# Engineering an antibody Fv against a Rhizobiaceae lysozyme inhibitor

The target was the membrane-bound lysozyme inhibitor of c-type lysozyme from Rhizobiaceae.

Target sequence: MSRTKNGMPALAGAVFLMSLTPAFAEDKTGVIYRCDDGKGVTASFLTASNEVLLTTDGQSFRLPQGLSGSGARYTDGSVLFWIKGNDAQLEAPGRSTSCHVQ

Starting Fv, numbered sequentially along each chain: VH: QVQLVQSGAEVKKPGASVKVSCKASGYTFTSYIINWMRQAPGQGLEWMGWIDTKYGDTTYADKFQGRVTFTLDTSISTAYMELSRLRSDDTAVYYCARDGGVGETIAGFKIWGQGTLVTVSS VL: DVVMTQSPLSLPVTLGQPASISCRSSQSFESRDSENLLHWYLQKPGQSPQLLIYEVSNRDSGVPDRFSGSGSGTDFTLKISRVEAEDVGVYYCMQEDFKSYTFGQGTKLEIK

A model of the two together, with the target as the first chain:
Amino acid sequence: MSRTKNGMPALAGAVFLMSLTPAFAEDKTGVIYRCDDGKGVTASFLTASNEVLLTTDGQSFRLPQGLSGSGARYTDGSVLFWIKGNDAQLEAPGRSTSCHVQ
Amino acid sequence: QVQLVQSGAEVKKPGASVKVSCKASGYTFTSYIINWMRQAPGQGLEWMGWIDTKYGDTTYADKFQGRVTFTLDTSISTAYMELSRLRSDDTAVYYCARDGGVGETIAGFKIWGQGTLVTVSS
Amino acid sequence: DVVMTQSPLSLPVTLGQPASISCRSSQSFESRDSENLLHWYLQKPGQSPQLLIYEVSNRDSGVPDRFSGSGSGTDFTLKISRVEAEDVGVYYCMQEDFKSYTFGQGTKLEIK
């Protein structure tokens, strides 16, 4: 298993498995998370820009990747989506929940 | 070679502040977070928080929230930890550490500074 | 808040004999990649801590193979198959939780 400073989660490996082509490929994998608050999150990882597109609870977010000691941390300062392997933490105004890949 | 070199020992009075520096070399400073720990004499390690060296985002341990501030000077590859309103029980060796190994996916704190003794006494 | 409890806190060992150090997390970790973020450090007398084992069972480069780590969920173990004089020091486990890190209290290993 390869792990980078701001590496993709293990199931962003769906990104690697689908991204067999060279540098022009945008990774648009709809990775589905089930969260402890009973809502789902769909995440699409954009490797060219180091961002994630989240769709959850009828809302969409585009979050740039920050630094982390482990996993991949995406945040715009208001919304946080932090992935470590198959697990994630989602924080947004009025919402804080742990999630895991479905 | 990858190194973190910290500023020298400090003696402070209660109520003062201290600012410890952590200078990085041998790698791209803005590619890795910097963690701060401390260790009181004869005691265990205690995590204080970390700073994202690229964007400046910080996370502070609850115990230190409101008294600790992490800052950066990226032009000289240096992180700073400032602890205010010092008390005698803030006497400790303070460490900075970087996550992971270069070019490998290694979690945990592999690269540590040499430590900075801060003594708080009246 | 996660609490990491190490046992024993003091570990006198005869040279050449095995040693075992336990680390227990107050929160359960399920079968997930994030549960593998349990690390072990050795702090030799007068030195900064050094990474020994990362992610439960992976030895850092240069760490002798007499050190091994294991565990899952809430219970983790560091083993030294044959203690040598240079193994003296304080051993810490550290758990990564998403935003934070928690050290165990430390286990002081010494030669009796």

Every structure and binding outcome described here came from computational prediction, not measurement.

## Variant 1

Heavy-chain T105P, in CDR-H3, was predicted to impair binding relative to the starting Fv, the initial template. Threonine had rested against target S2, whereas the variant could not be placed reliably on the target. Proline may have restricted the loop's backbone unfavorably.

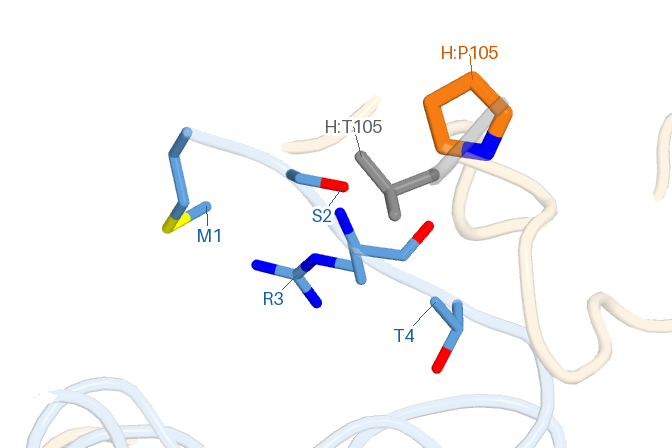
Heavy-chain T105P in the template's pose near target S2 and R3, with the old side chain gray, the new one orange and target residues blue. Throughout, dashed lines are the polar contacts of just the one model drawn; the discussion ignores those that don't recur across predictions.

## Variant 2

Heavy-chain D52T, in CDR-H2, reduced predicted binding. Aspartate had formed a salt bridge with target R73, touched target L67 and hydrogen-bonded to its backbone. No dependable complex emerged with threonine, plausibly because a neutral side chain could not replace the charge pair.

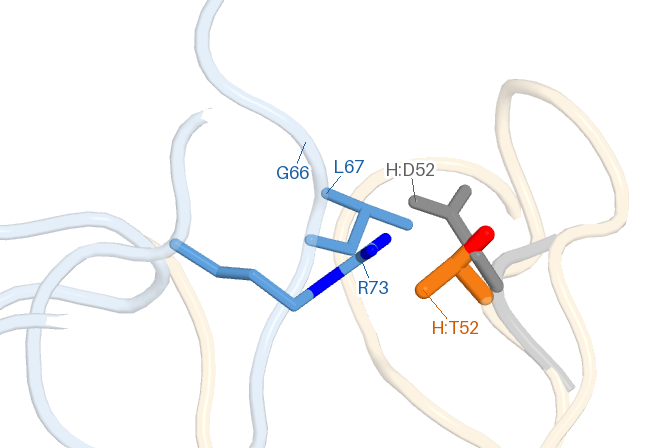
Heavy-chain D52T in the template's pose, beside target G66, L67 and R73.

## Variant 3

Heavy-chain S31D and T105P, combined with light-chain D33P, were predicted to impair binding. In the template, heavy-chain S31 in CDR-H1 grazed target L67, heavy-chain T105 met target S2, and light-chain D33 in CDR-L1 lay against target G85. The variant's placement was uncertain. T105P, already unfavorable alone, may have been enough to cause the decline.

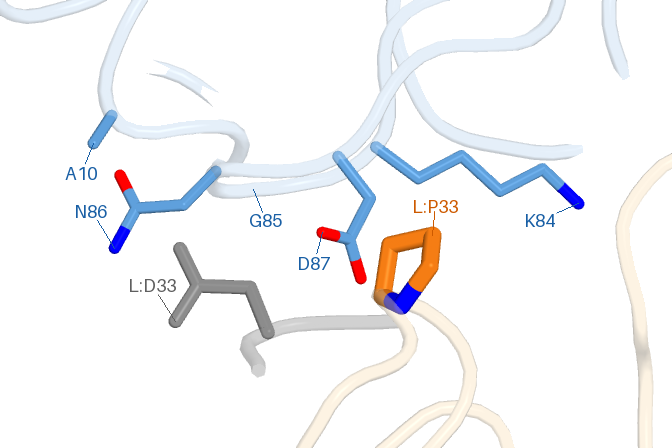
Light-chain D33P near target K84, G85, N86 and D87.

## Variant 4

With heavy-chain K54D and E104D and light-chain D33P, predicted binding was essentially unchanged. Heavy-chain position 54 in CDR-H2 still touched target L67 despite the charge reversal, and position 104 in CDR-H3 made no persistent contact with either side chain. Light-chain position 33 moved from target G85 to K84. The pose shifted, and heavy-chain Y55 lost contact with target G66. The template was kept.

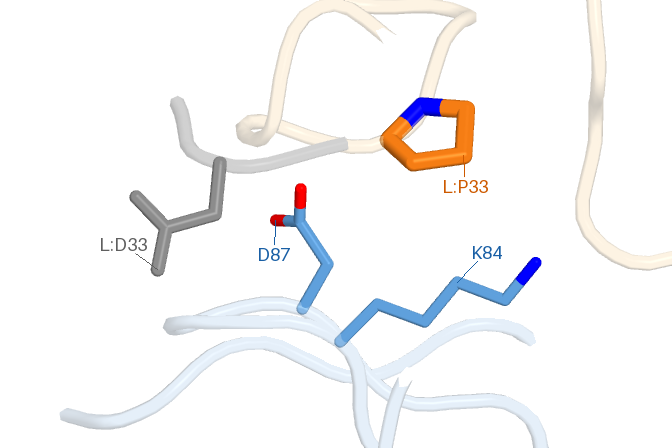
Light-chain D33P beside target K84 and D87, with the template superimposed on the new pose.

## Variant 5

Heavy-chain I33T, in CDR-H1, was predicted to impair binding. Isoleucine had packed against L67 and S68 in a target loop. The smaller, more polar threonine gave no reliable pose, suggesting that this contact needed nonpolar bulk.

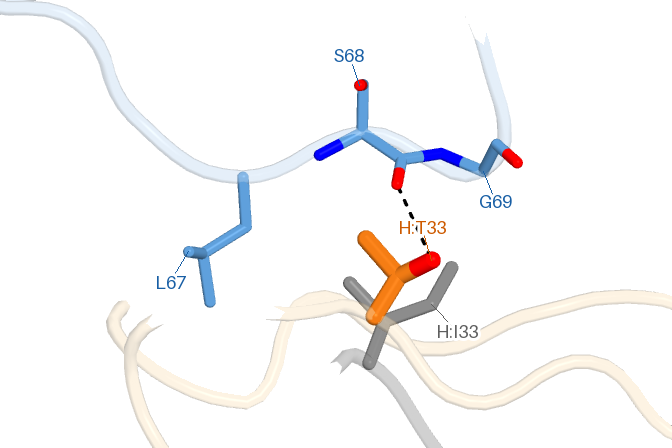
Heavy-chain I33T beside target L67, S68 and G69.

## Variant 6

Combining heavy-chain D52M with light-chain D97Q and F98H, both in CDR-L3, reduced predicted binding. In the template, light-chain F98 lay against target W82, I83, K84, D87, A88 and Q89, and both light-chain positions made backbone hydrogen bonds to target K84.

The variant had no convincing bound arrangement. Histidine offered less hydrophobic surface than phenylalanine, and methionine could not reproduce the salt bridge from heavy-chain D52 to target R73. Either could have mattered, but the effects of the three changes were not separated.

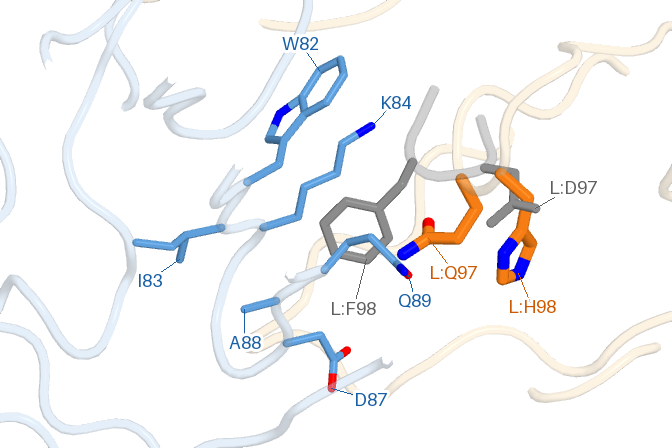
Light-chain F98H and D97Q in the template's pose, near target W82, K84 and Q89.

## Variant 7

Heavy-chain Y32A, in CDR-H1, was predicted to impair binding. The variant could not be positioned with confidence, although tyrosine had only brushed target L67. So slight a contact did not explain the result.

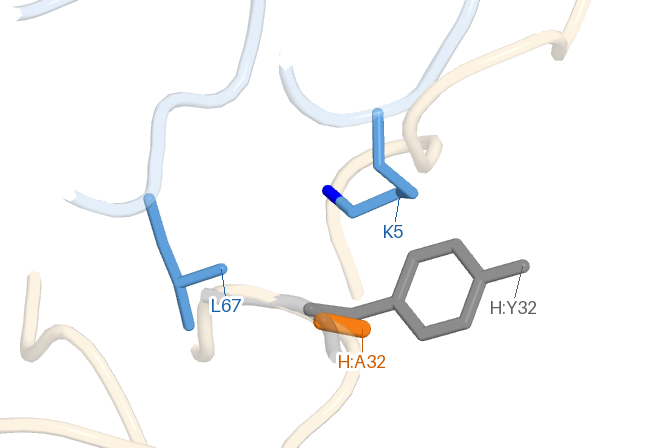
Heavy-chain Y32A in the template's pose, with target K5 and L67.

## Variant 8

Light-chain S34Y, in CDR-L1, left predicted binding about the same. Serine had made glancing contact with target K84 and D87, while the larger tyrosine packed against K84. The added packing brought no evident benefit, and the change was not adopted.

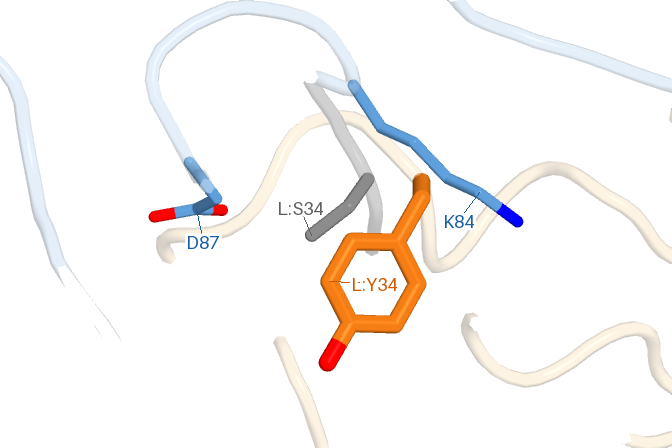
Light-chain S34Y beside target K84 and D87.

## Variant 9

With heavy-chain Y32G, predicted binding was reduced. Glycine, like alanine, left the pose uncertain. Since tyrosine scarcely reached target L67, the two results suggested that its ring helped support the antibody's own loop structure.

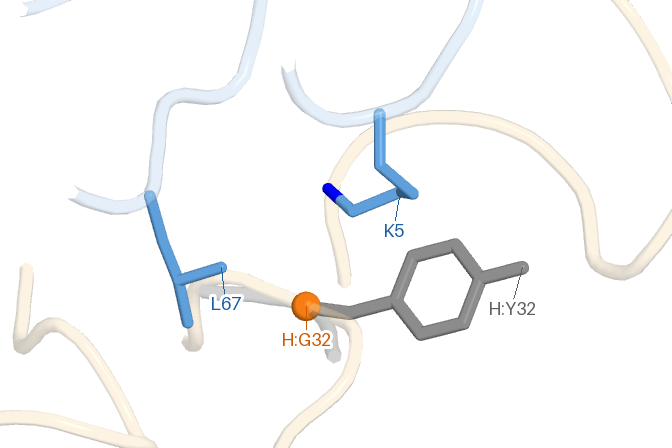
Heavy-chain Y32G in the template's pose, with target K5 and L67.

## Variant 10

Heavy-chain I33D was predicted to impair binding. It put a charge where isoleucine had covered target L67 and S68, and no trustworthy complex resulted. Together with I33T, this pointed to a cost for burying polar groups against that loop.

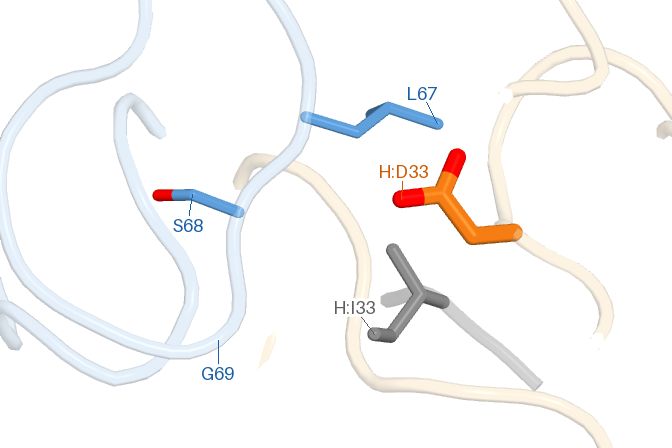
Heavy-chain I33D beside target L67, S68 and G69.

## Variant 11

After heavy-chain D57F, in CDR-H2, predicted binding was roughly unchanged. A salt bridge with target R73 gave way to packing against target L80, and the pose shifted. Heavy-chain I33 left target L67 and S68 for W82, heavy-chain Y55 gained target T75 and G77, and heavy-chain W50 lost target R73. The new packing apparently offset the losses, and the template was retained.

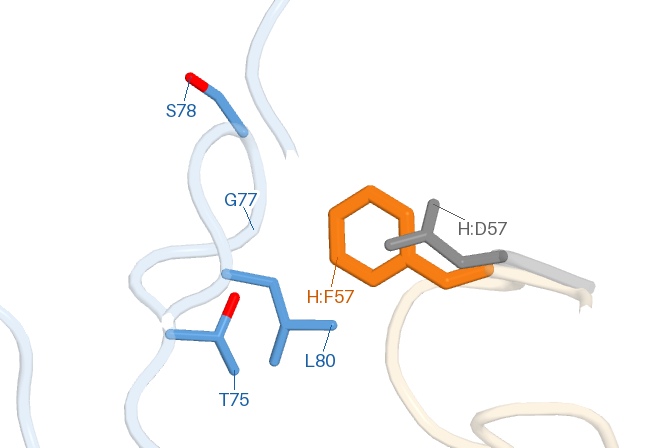
Heavy-chain D57F near target T75, G77 and L80, with the template superimposed on the new pose.

## Variant 12

Heavy-chain I33L was predicted to improve binding. Leucine touched the same target residues, L67 and S68, so the contacts alone did not explain the gain. Unlike threonine and aspartate, it preserved hydrophobic bulk, and its different branching may have fitted the loop more closely. This variant became the template.

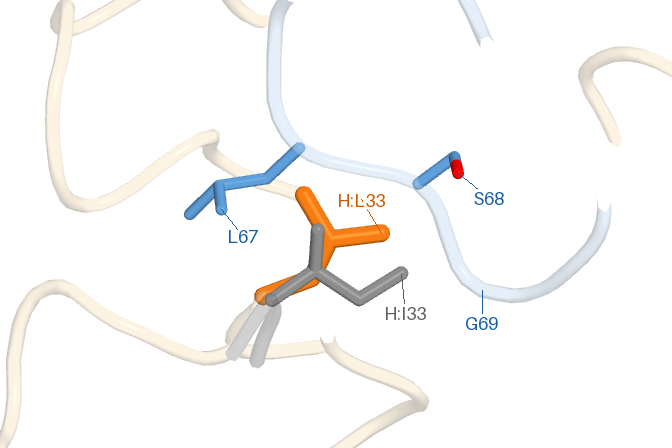
Heavy-chain I33L beside target L67, S68 and G69.

## Variant 13

With heavy-chain Y55M, in CDR-H2, predicted binding was greatly improved. Methionine kept the contact with target G66 and also reached target T75, while neighboring heavy-chain K54 gained a hydrogen bond to the backbone of target Q65. Replacing a rigid ring with a slender, flexible side chain probably let the loop settle more snugly. The change joined I33L in the template.

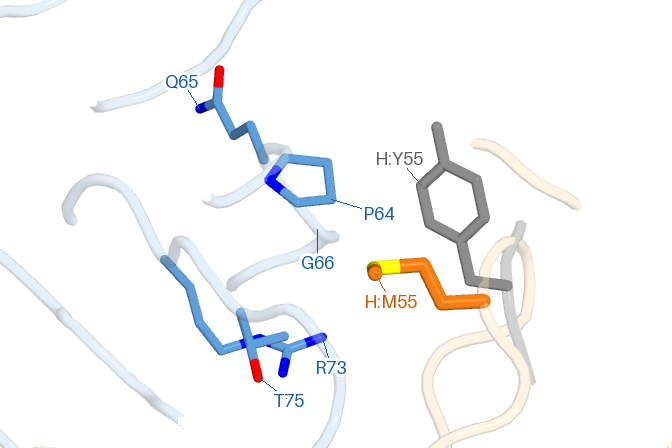
Heavy-chain Y55M among target Q65, G66, R73 and T75.

## Variant 14

Heavy-chain T53R and V102T, together with light-chain K99R, were predicted to impair binding severely. Heavy-chain position 53 in CDR-H2 lost its faint contact with target L67, while position 102 in CDR-H3 exchanged a marginal touch on target S68 for a hydrogen bond to the target's G66 backbone. Light-chain R99 in CDR-L3 retained lysine's packing with target W82 and salt bridge with target E91, and light-chain D33 gained contact with target G85.

Elsewhere, heavy-chain D52 and K54 lost their hydrogen bonds to the backbone of target L67 and Q65, respectively, and heavy-chain D99 parted from target G69. This loosened hold on the target loop may explain the decline, although no single change could be blamed. The template stayed as it was.

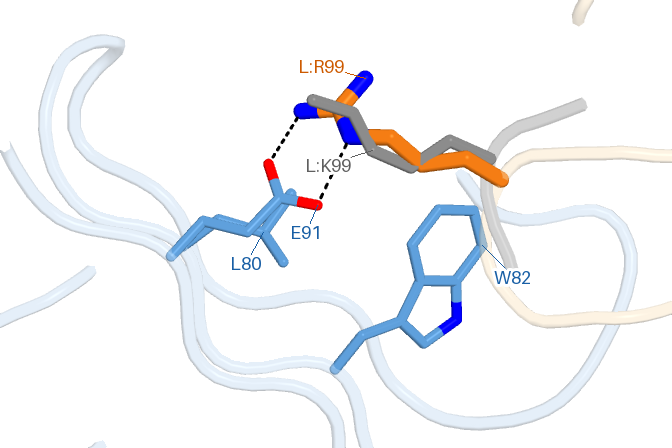
Light-chain K99R beside target L80, W82 and E91.

## Variant 15

Light-chain R32S, S34G and L37D, all in CDR-L1, improved predicted binding. In the current template, light-chain R32 only grazed target D87, whereas serine hydrogen-bonded to it through both backbone and side chain. Light-chain position 34 had no lasting contact before or after. Light-chain L37 had skimmed target S70 and K84, but aspartate formed salt bridges with target R3 and K84.

Better polar and charge complementarity was a likely cause, though no change was tested alone. All three were carried forward.

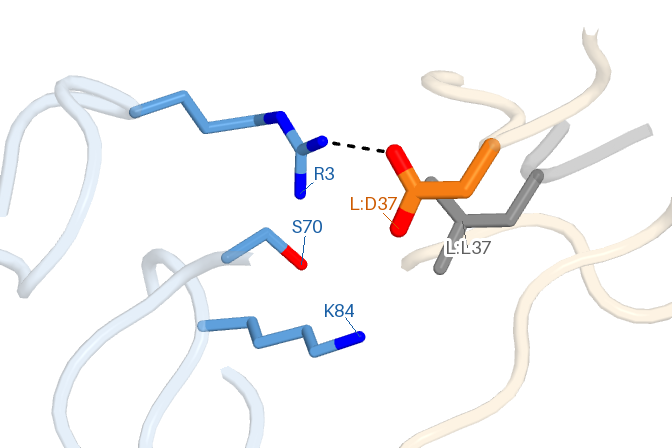
Light-chain L37D with target R3, S70 and K84.

## The resulting design

The best design carried heavy-chain I33L and Y55M with light-chain R32S, S34G and L37D. Its predicted binding was greatly improved over the starting Fv, and its interface was modelled with confidence.

Final sequences: VH: QVQLVQSGAEVKKPGASVKVSCKASGYTFTSYLINWMRQAPGQGLEWMGWIDTKMGDTTYADKFQGRVTFTLDTSISTAYMELSRLRSDDTAVYYCARDGGVGETIAGFKIWGQGTLVTVSS VL: DVVMTQSPLSLPVTLGQPASISCRSSQSFESSDGENDLHWYLQKPGQSPQLLIYEVSNRDSGVPDRFSGSGSGTDFTLKISRVEAEDVGVYYCMQEDFKSYTFGQGTKLEIK

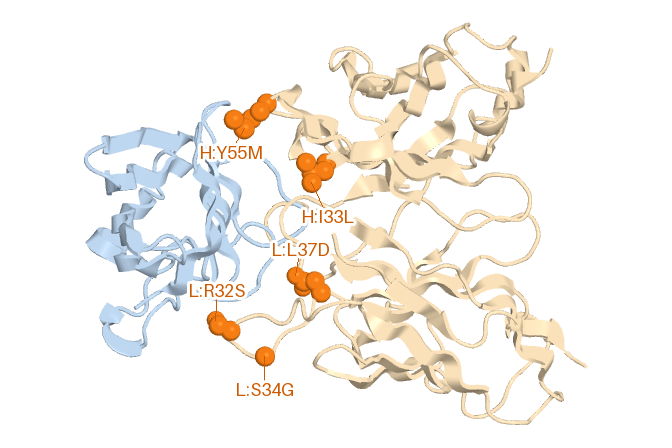
The final complex, with the target pale blue, the Fv pale orange and side chains that differ from the start as orange spheres.

## What the target wants from a binder

On the heavy chain, the predictions favored a close fit to the target loop from Q65 to S68. Position 33 called for a hydrophobic side chain, leucine being the best tried, and position 55 did better with methionine than tyrosine. Heavy-chain D52 and K54 hydrogen-bonded to the target backbone, D52 and D57 paired with target R73, and heavy-chain W50 covered target R73 and W82.

On the light chain, the favored design placed aromatic F98 against the target surface from W82 to Q89, with polar partners nearby. Acidic light-chain E35, D37 and E96 engaged the target's basic R3 and K84, light-chain S32 bonded to target D87, and light-chain K99 paired with target E91.

The predictions argued against polar residues at heavy-chain position 33, stripping the ring from heavy-chain Y32, neutralizing heavy-chain D52 and placing proline at heavy-chain position 105. They also cautioned against combinations that add new contacts at the expense of hydrogen bonds to the target's loop backbone.